# Substitutions in a minibinder designed against a Yqey-like protein

The target was a Yqey-like protein from Alphaproteobacteria.

Target sequence: MIKILEKIEEKYKSSLKEKNQTKIKTYRLIKSAIKDKDISLRSENDKIITDEDIFKILQSLIKQRKESFEMYSKGGRKNLAEIEMEEIKIIKALLPEQFNPDETKTLITQIIKEVKVESIKDMGKVMATLKTKYSGKIDMSLAGQLAKQIINEKN

Starting binder sequence: SLEELRRELRAFRREARRRGGSPNFDEIQTALRIMEKLVESMMESGGEASEADEKLFREAARRFRRAL

The two are predicted to dock like this:
Amino acid sequence: MIKILEKIEEKYKSSLKEKNQTKIKTYRLIKSAIKDKDISLRSENDKIITDEDIFKILQSLIKQRKESFEMYSKGGRKNLAEIEMEEIKIIKALLPEQFNPDETKTLITQIIKEVKVESIKDMGKVMATLKTKYSGKIDMSLAGQLAKQIINEKN
Amino acid sequence: SLEELRRELRAFRREARRRGGSPNFDEIQTALRIMEKLVESMMESGGEASEADEKLFREAARRFRRAL
């Protein structure tokens, strides 16, 4: 059920033995973000943190680092930009192998058939199915764009 | 100066804590991370804020304020 927490803890302990400061800092930040989310969920009706919640946290941390990478690069701070890319690599290793855009398109097309999507009004159903079946494996922003495109092409 | 930037960063950290759960949380955290890393870098390199680093800090601060 919370296999990703076991993976994070294992990798964190390994990073301590390795004495890799970038990995250590990155895992500590991940653990803190998960703890903050867990506290927030308990406050909202004793909800229990799920693998989906953790994958969303990891994807958010990646997004933030992609944005800071761009600012550092434009600002001429190459060493800071390199650190951001290293942290992205560390965080990505915790996520399941990602579906590429072509694979994502294929999955969405299949879900649209299974759910019998008729119009853009059914977009929430498509996105909910993707979250349920492929948690952490799909870029949900890209998936939303592709689903919208595919639905519009049918109509 | 570095001391001034450190003081501003502490203020931004306090503001970010007060805004937990904001719909703009990712944008706030990105801006804060940039400012933190810039200050950390300045401290490691002898404590002087270059004009380019101060400009980049100010850009991140501007993005932070917009995200509030």

All structures and binding outcomes described here were predicted by computation, and none came from an assay.

## Candidate 1: E27R

With E27R, the binder was predicted to be on par with the current lead, the starting design. Neither side chain at this helix 2 position made steady contact with the target, which may explain why reversing the charge mattered little. Binder T30 lost its hydrogen bond to target E67. The substitution was not retained.

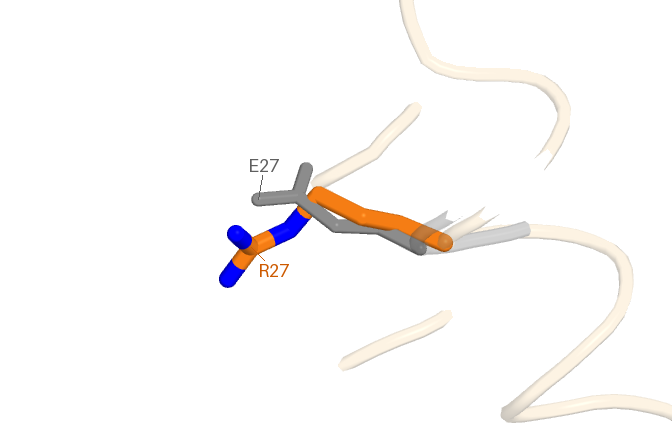
E27R, with no target residue near enough to draw; close-ups show the old side chain in gray, the new one in orange and target residues in blue. Only one of the repeated predictions is pictured each time, with dashes for its possible hydrogen bonds; the text follows the consensus of the predictions, so the two can differ.

## Candidate 2: S41D

Against the current lead, S41D tied in predicted binding and was not adopted. In helix 2, serine had hydrogen-bonded to R77 in a target loop, whereas aspartate formed a salt bridge with it and rested against target L80. Exchanging one polar interaction for another apparently brought no net gain.

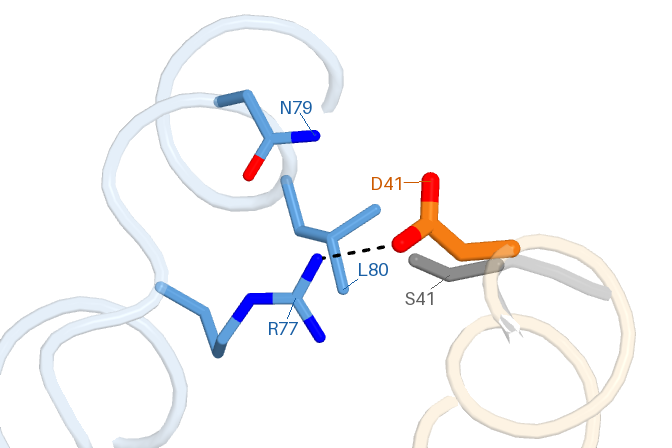
S41D with target residues R77, N79 and L80.

## Candidate 3: A60K

In the A60K variant, predicted recognition of the target was far poorer than in the current lead. The alanine in helix 3 had only grazed target M71. With lysine, no reliable complex could be modelled, so crowding by the long, charged side chain remained only a possible explanation. A60 was kept.

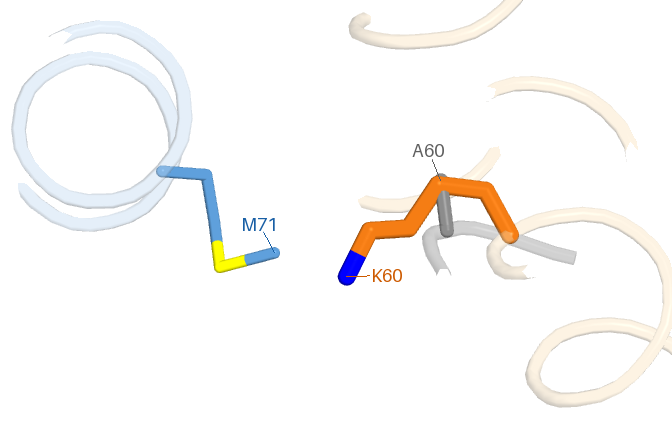
A60K beside target M71.

## Candidate 4: T30A

The T30A variant's engagement with the target was predicted to intensify, and it became the current lead. Threonine, in helix 2, had packed against target Q64 and hydrogen-bonded to target E67. Alanine gave up that bond but packed against both residues, while binder D26 gained packing with target S60, K63 and Q64. The smaller side chain probably let the helix sit more snugly.

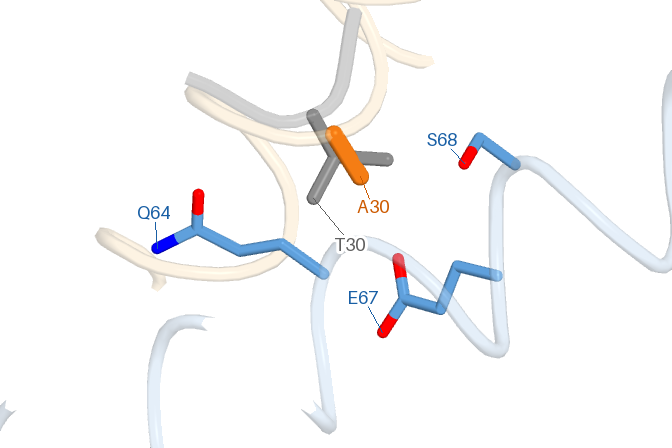
T30A with target residues Q64, E67 and S68.

## Candidate 5: L38A

L38A was predicted to bind more loosely than the current lead and was discarded. Leucine, in helix 2, had lain against target Y72, with which alanine kept no steady contact. Binder S41 lost its hydrogen bond to target R77, and binder D53 its packing there. Binder L56 shifted from target M71 toward R77, and binder K37 gained a salt bridge with target E84. The leucine's bulk seemed to support the surrounding contacts.

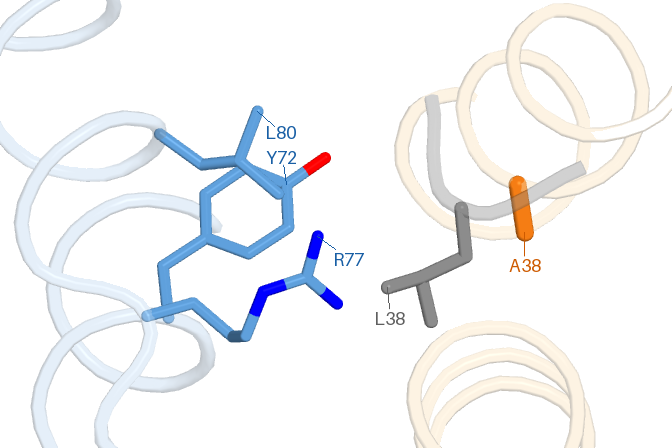
L38A with target residues Y72, R77 and L80.

## Candidate 6: A30K

Against the current lead, A30K lost heavily on predicted binding and was dropped. Alanine had fitted against target Q64 and E67, but lysine yielded no dependable model of the complex. Although lysine could in principle pair with E67, the site probably lacked room for it.

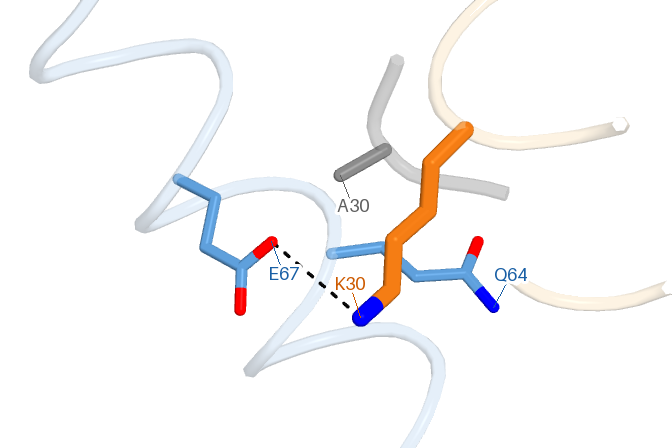
A30K with target residues Q64 and E67.

## Candidate 7: L38E

In the L38E variant, modelled recognition fell far below that of the current lead, so leucine stayed. Glutamate traded the packing on target Y72 for a salt bridge with target R77. As with L38A, binder S41 and D53 lost contacts with R77, and binder L56 moved from target M71 toward it. Both results suggested a need for hydrophobic bulk that a new ion pair could not satisfy.

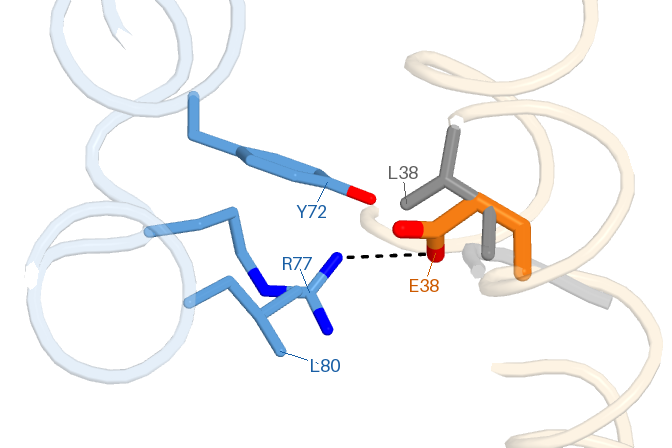
L38E with target residues Y72, R77 and L80.

## Candidate 8: R33W

The R33W variant's engagement with the target was predicted to fade, and it was set aside. Arginine, in helix 2, had formed salt bridges with target E84 and E87, despite lying near the like-charged target R65. Tryptophan packed against target L29, R65 and E84 and hydrogen-bonded to E84, while binder D26 lost its packing on target Q64. The salt bridges appeared to be worth more than the added hydrophobic contact.

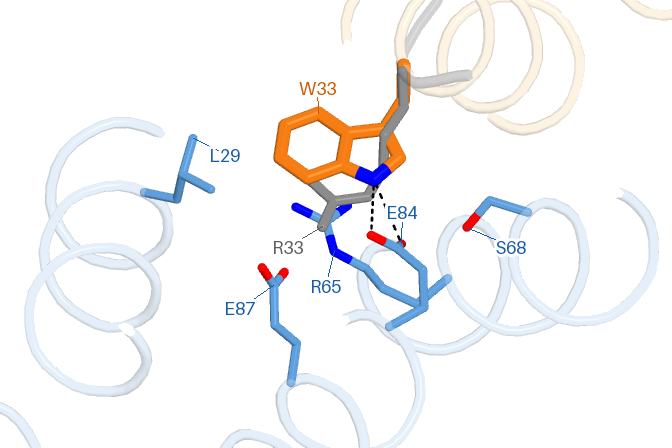
R33W with target residues L29, R65, S68, E84 and E87.

## Candidate 9: E27Y

E27Y was expected to bind about as well as the current lead and was not carried forward. Tyrosine packed against target E67, which glutamate had only brushed. The extra contact was probably too peripheral to matter.

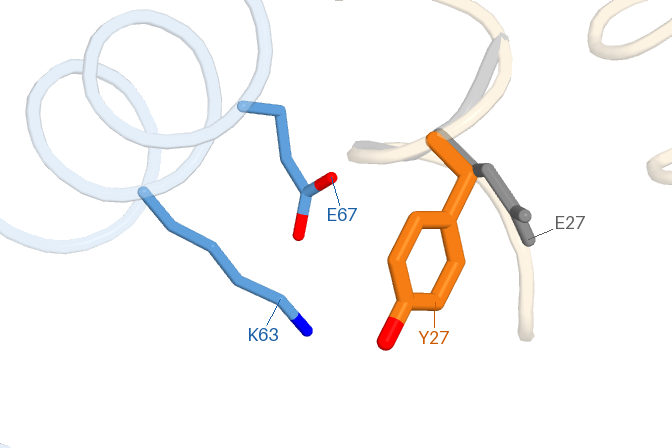
E27Y with target residues K63 and E67.

## Candidate 10: I34V

Against the current lead, I34V won on predicted binding, and the new lead carried both T30A and I34V. Valine, in helix 2, packed against the same target residues as isoleucine: S68, M71 and Y72. Binder E59 lost its packing on M71. These contacts did not explain the gain, although a side chain one carbon smaller may have fitted the patch more easily.

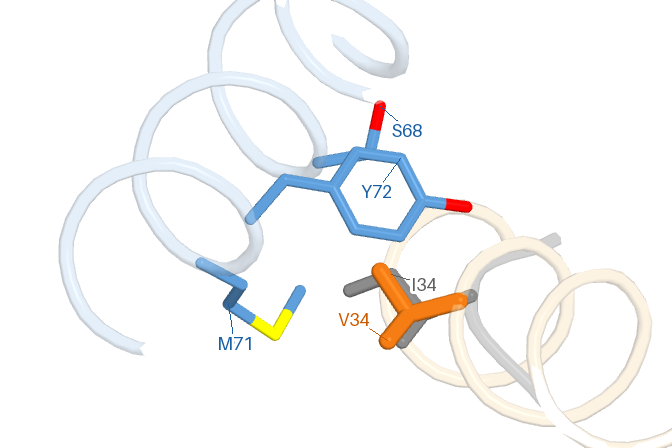
I34V with target residues S68, M71 and Y72.

## Candidate 11: A30I

In the A30I variant, computed recognition was much poorer than in the current lead, and alanine was retained. Isoleucine still packed against target Q64 and E67, but binder D26 lost its packing with target S60, K63 and Q64. A salt bridge appeared between binder R63 and target E67. The branched side chain may have propped the helices apart, undoing the fit gained with T30A.

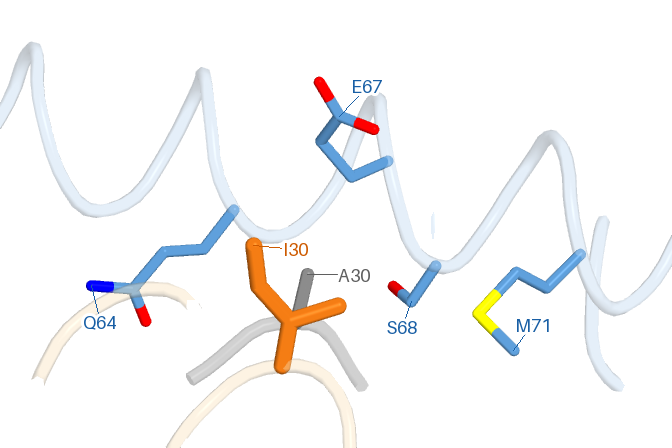
A30I with target residues Q64, E67, S68 and M71.

## Candidate 12: A30L

The A30L variant's predicted engagement faded sharply relative to the current lead, and it was rejected. Leucine packed against target E67 and S68 instead of Q64 and E67. Binder R63 again paired with E67, but binder D26 lost its packing on target S60 and K63 and its hydrogen bond to Q64. Threonine, lysine, isoleucine and leucine had all fared worse than alanine, pointing to size as the constraint.

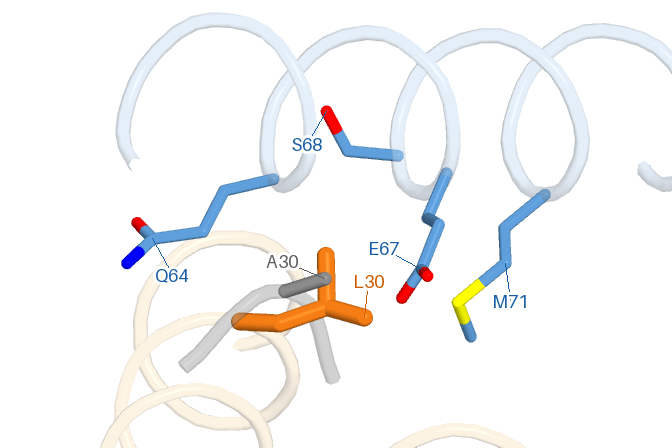
A30L with target residues Q64, E67, S68 and M71.

## Candidate 13: K37R

With K37R, predicted binding was on par with the current lead, so lysine remained. Both residues at this helix 2 position packed against target Y72. Arginine also reached target L80 but came near the positive charge of target K25, and the two effects may have cancelled.

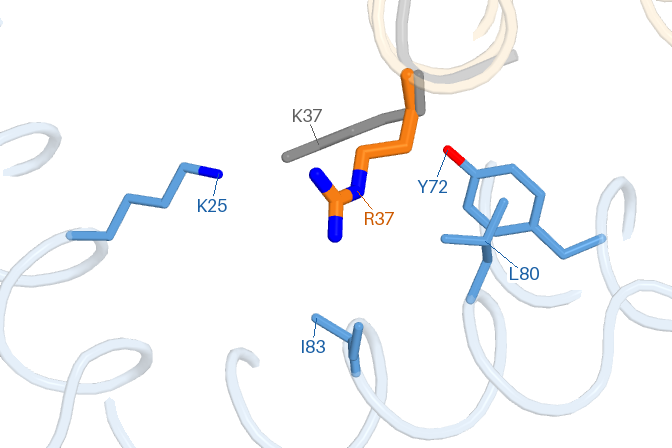
K37R with target residues K25, Y72, L80 and I83.

## Candidate 14: E27L

Against the current lead, E27L tied in modelled binding and was not kept. Leucine turned a marginal contact with target E67 into packing, and binder K37 came close to the like-charged target K25. With acidic, basic, aromatic and aliphatic residues all performing similarly, position 27 appeared to contribute little.

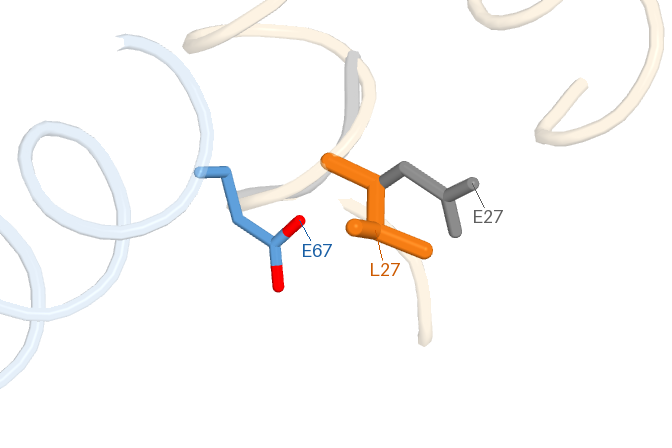
E27L beside target E67.

## Candidate 15: D26W

In the D26W variant, predicted recognition was far weaker than in the current lead, and aspartate stayed. In helix 2, D26 had hydrogen-bonded to target S60 and Q64 and packed against both and K63. Tryptophan kept only the K63 contact. The large ring presumably could not reproduce the compact polar fit.

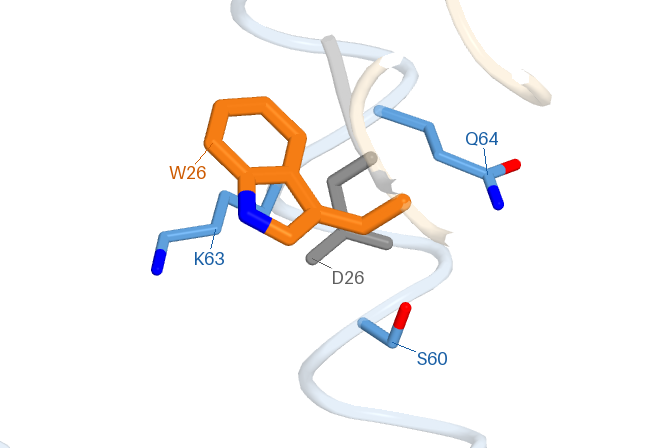
D26W with target residues S60, K63 and Q64.

## Candidate 16: F25Q

The F25Q variant's engagement with the target was predicted to remain steady, and the current lead was unchanged. Phenylalanine, in helix 2, had only skimmed target S60 and Q64, and glutamine made no consistent contact. The ring therefore seemed to add little at the interface.

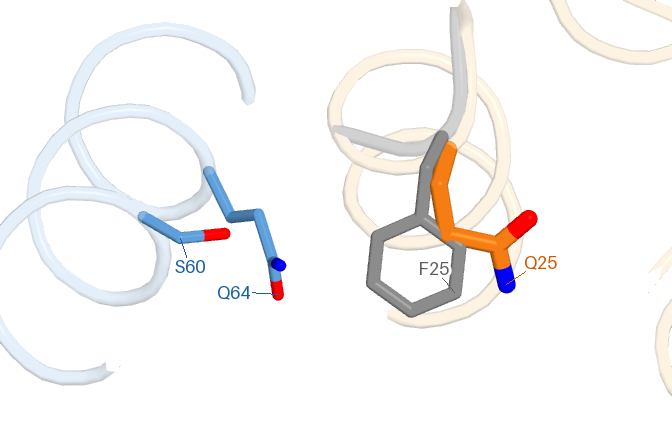
F25Q with target residues S60 and Q64.

## Candidate 17: D26N

D26N was predicted to bind about as tightly as the current lead and did not replace it. Asparagine preserved the hydrogen bonds to target S60 and Q64 and the packing against S60, K63 and Q64. Together with D26W, this suggested that shape and hydrogen bonding mattered more here than negative charge.

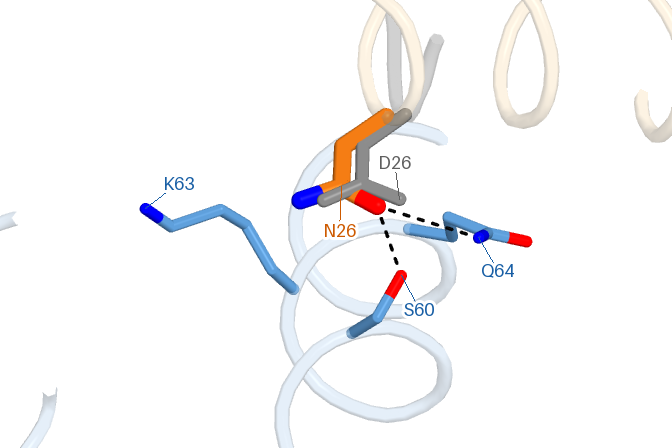
D26N with target residues S60, K63 and Q64.

## Final design and target preferences

The best design was candidate 10, carrying T30A and I34V. It was predicted to bind far better than the starting design, with a confidently modelled interface.

Final binder sequence: SLEELRRELRAFRREARRRGGSPNFDEIQAALRVMEKLVESMMESGGEASEADEKLFREAARRFRRAL

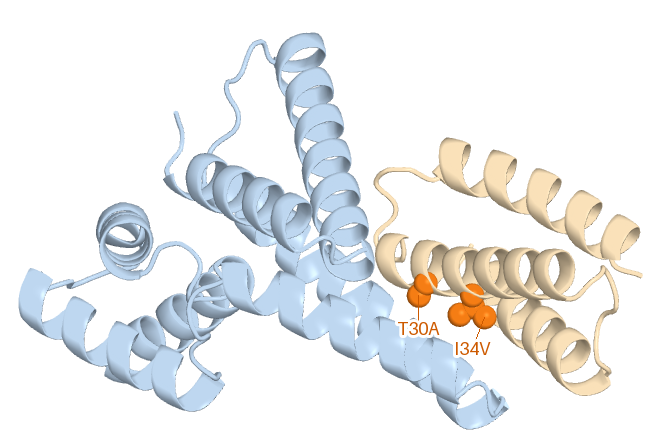
The final complex, with the target in pale blue, the binder in pale orange and the side chains that differ from the start as orange spheres.

The predictions favored a close fit along binder helix 2. Position 26 called for a compact hydrogen-bonding residue, aspartate or asparagine, facing target S60 and Q64. Position 30 did best with alanine against target Q64 and E67, and position 34 with valine against target S68, M71 and Y72. Arginine was preferred over tryptophan at 33, where it paired with target E84 and E87. Leucine was favored at 38, perhaps as support for its neighbors, since it was not among the final model's direct contacts.

In helix 3, binder D53 paired with target R77, and binder L56 packed against target M71, Y72 and G75, although neither was varied. Positions 25, 27, 37 and 41 tolerated the substitutions tried without predicted benefit.

The predictions argued against larger residues at 30, tryptophan at 26 or 33, alanine or glutamate at 38, and lysine at 60. Overall, they favored modest side chains that preserved neighboring interactions over added bulk or new salt bridges.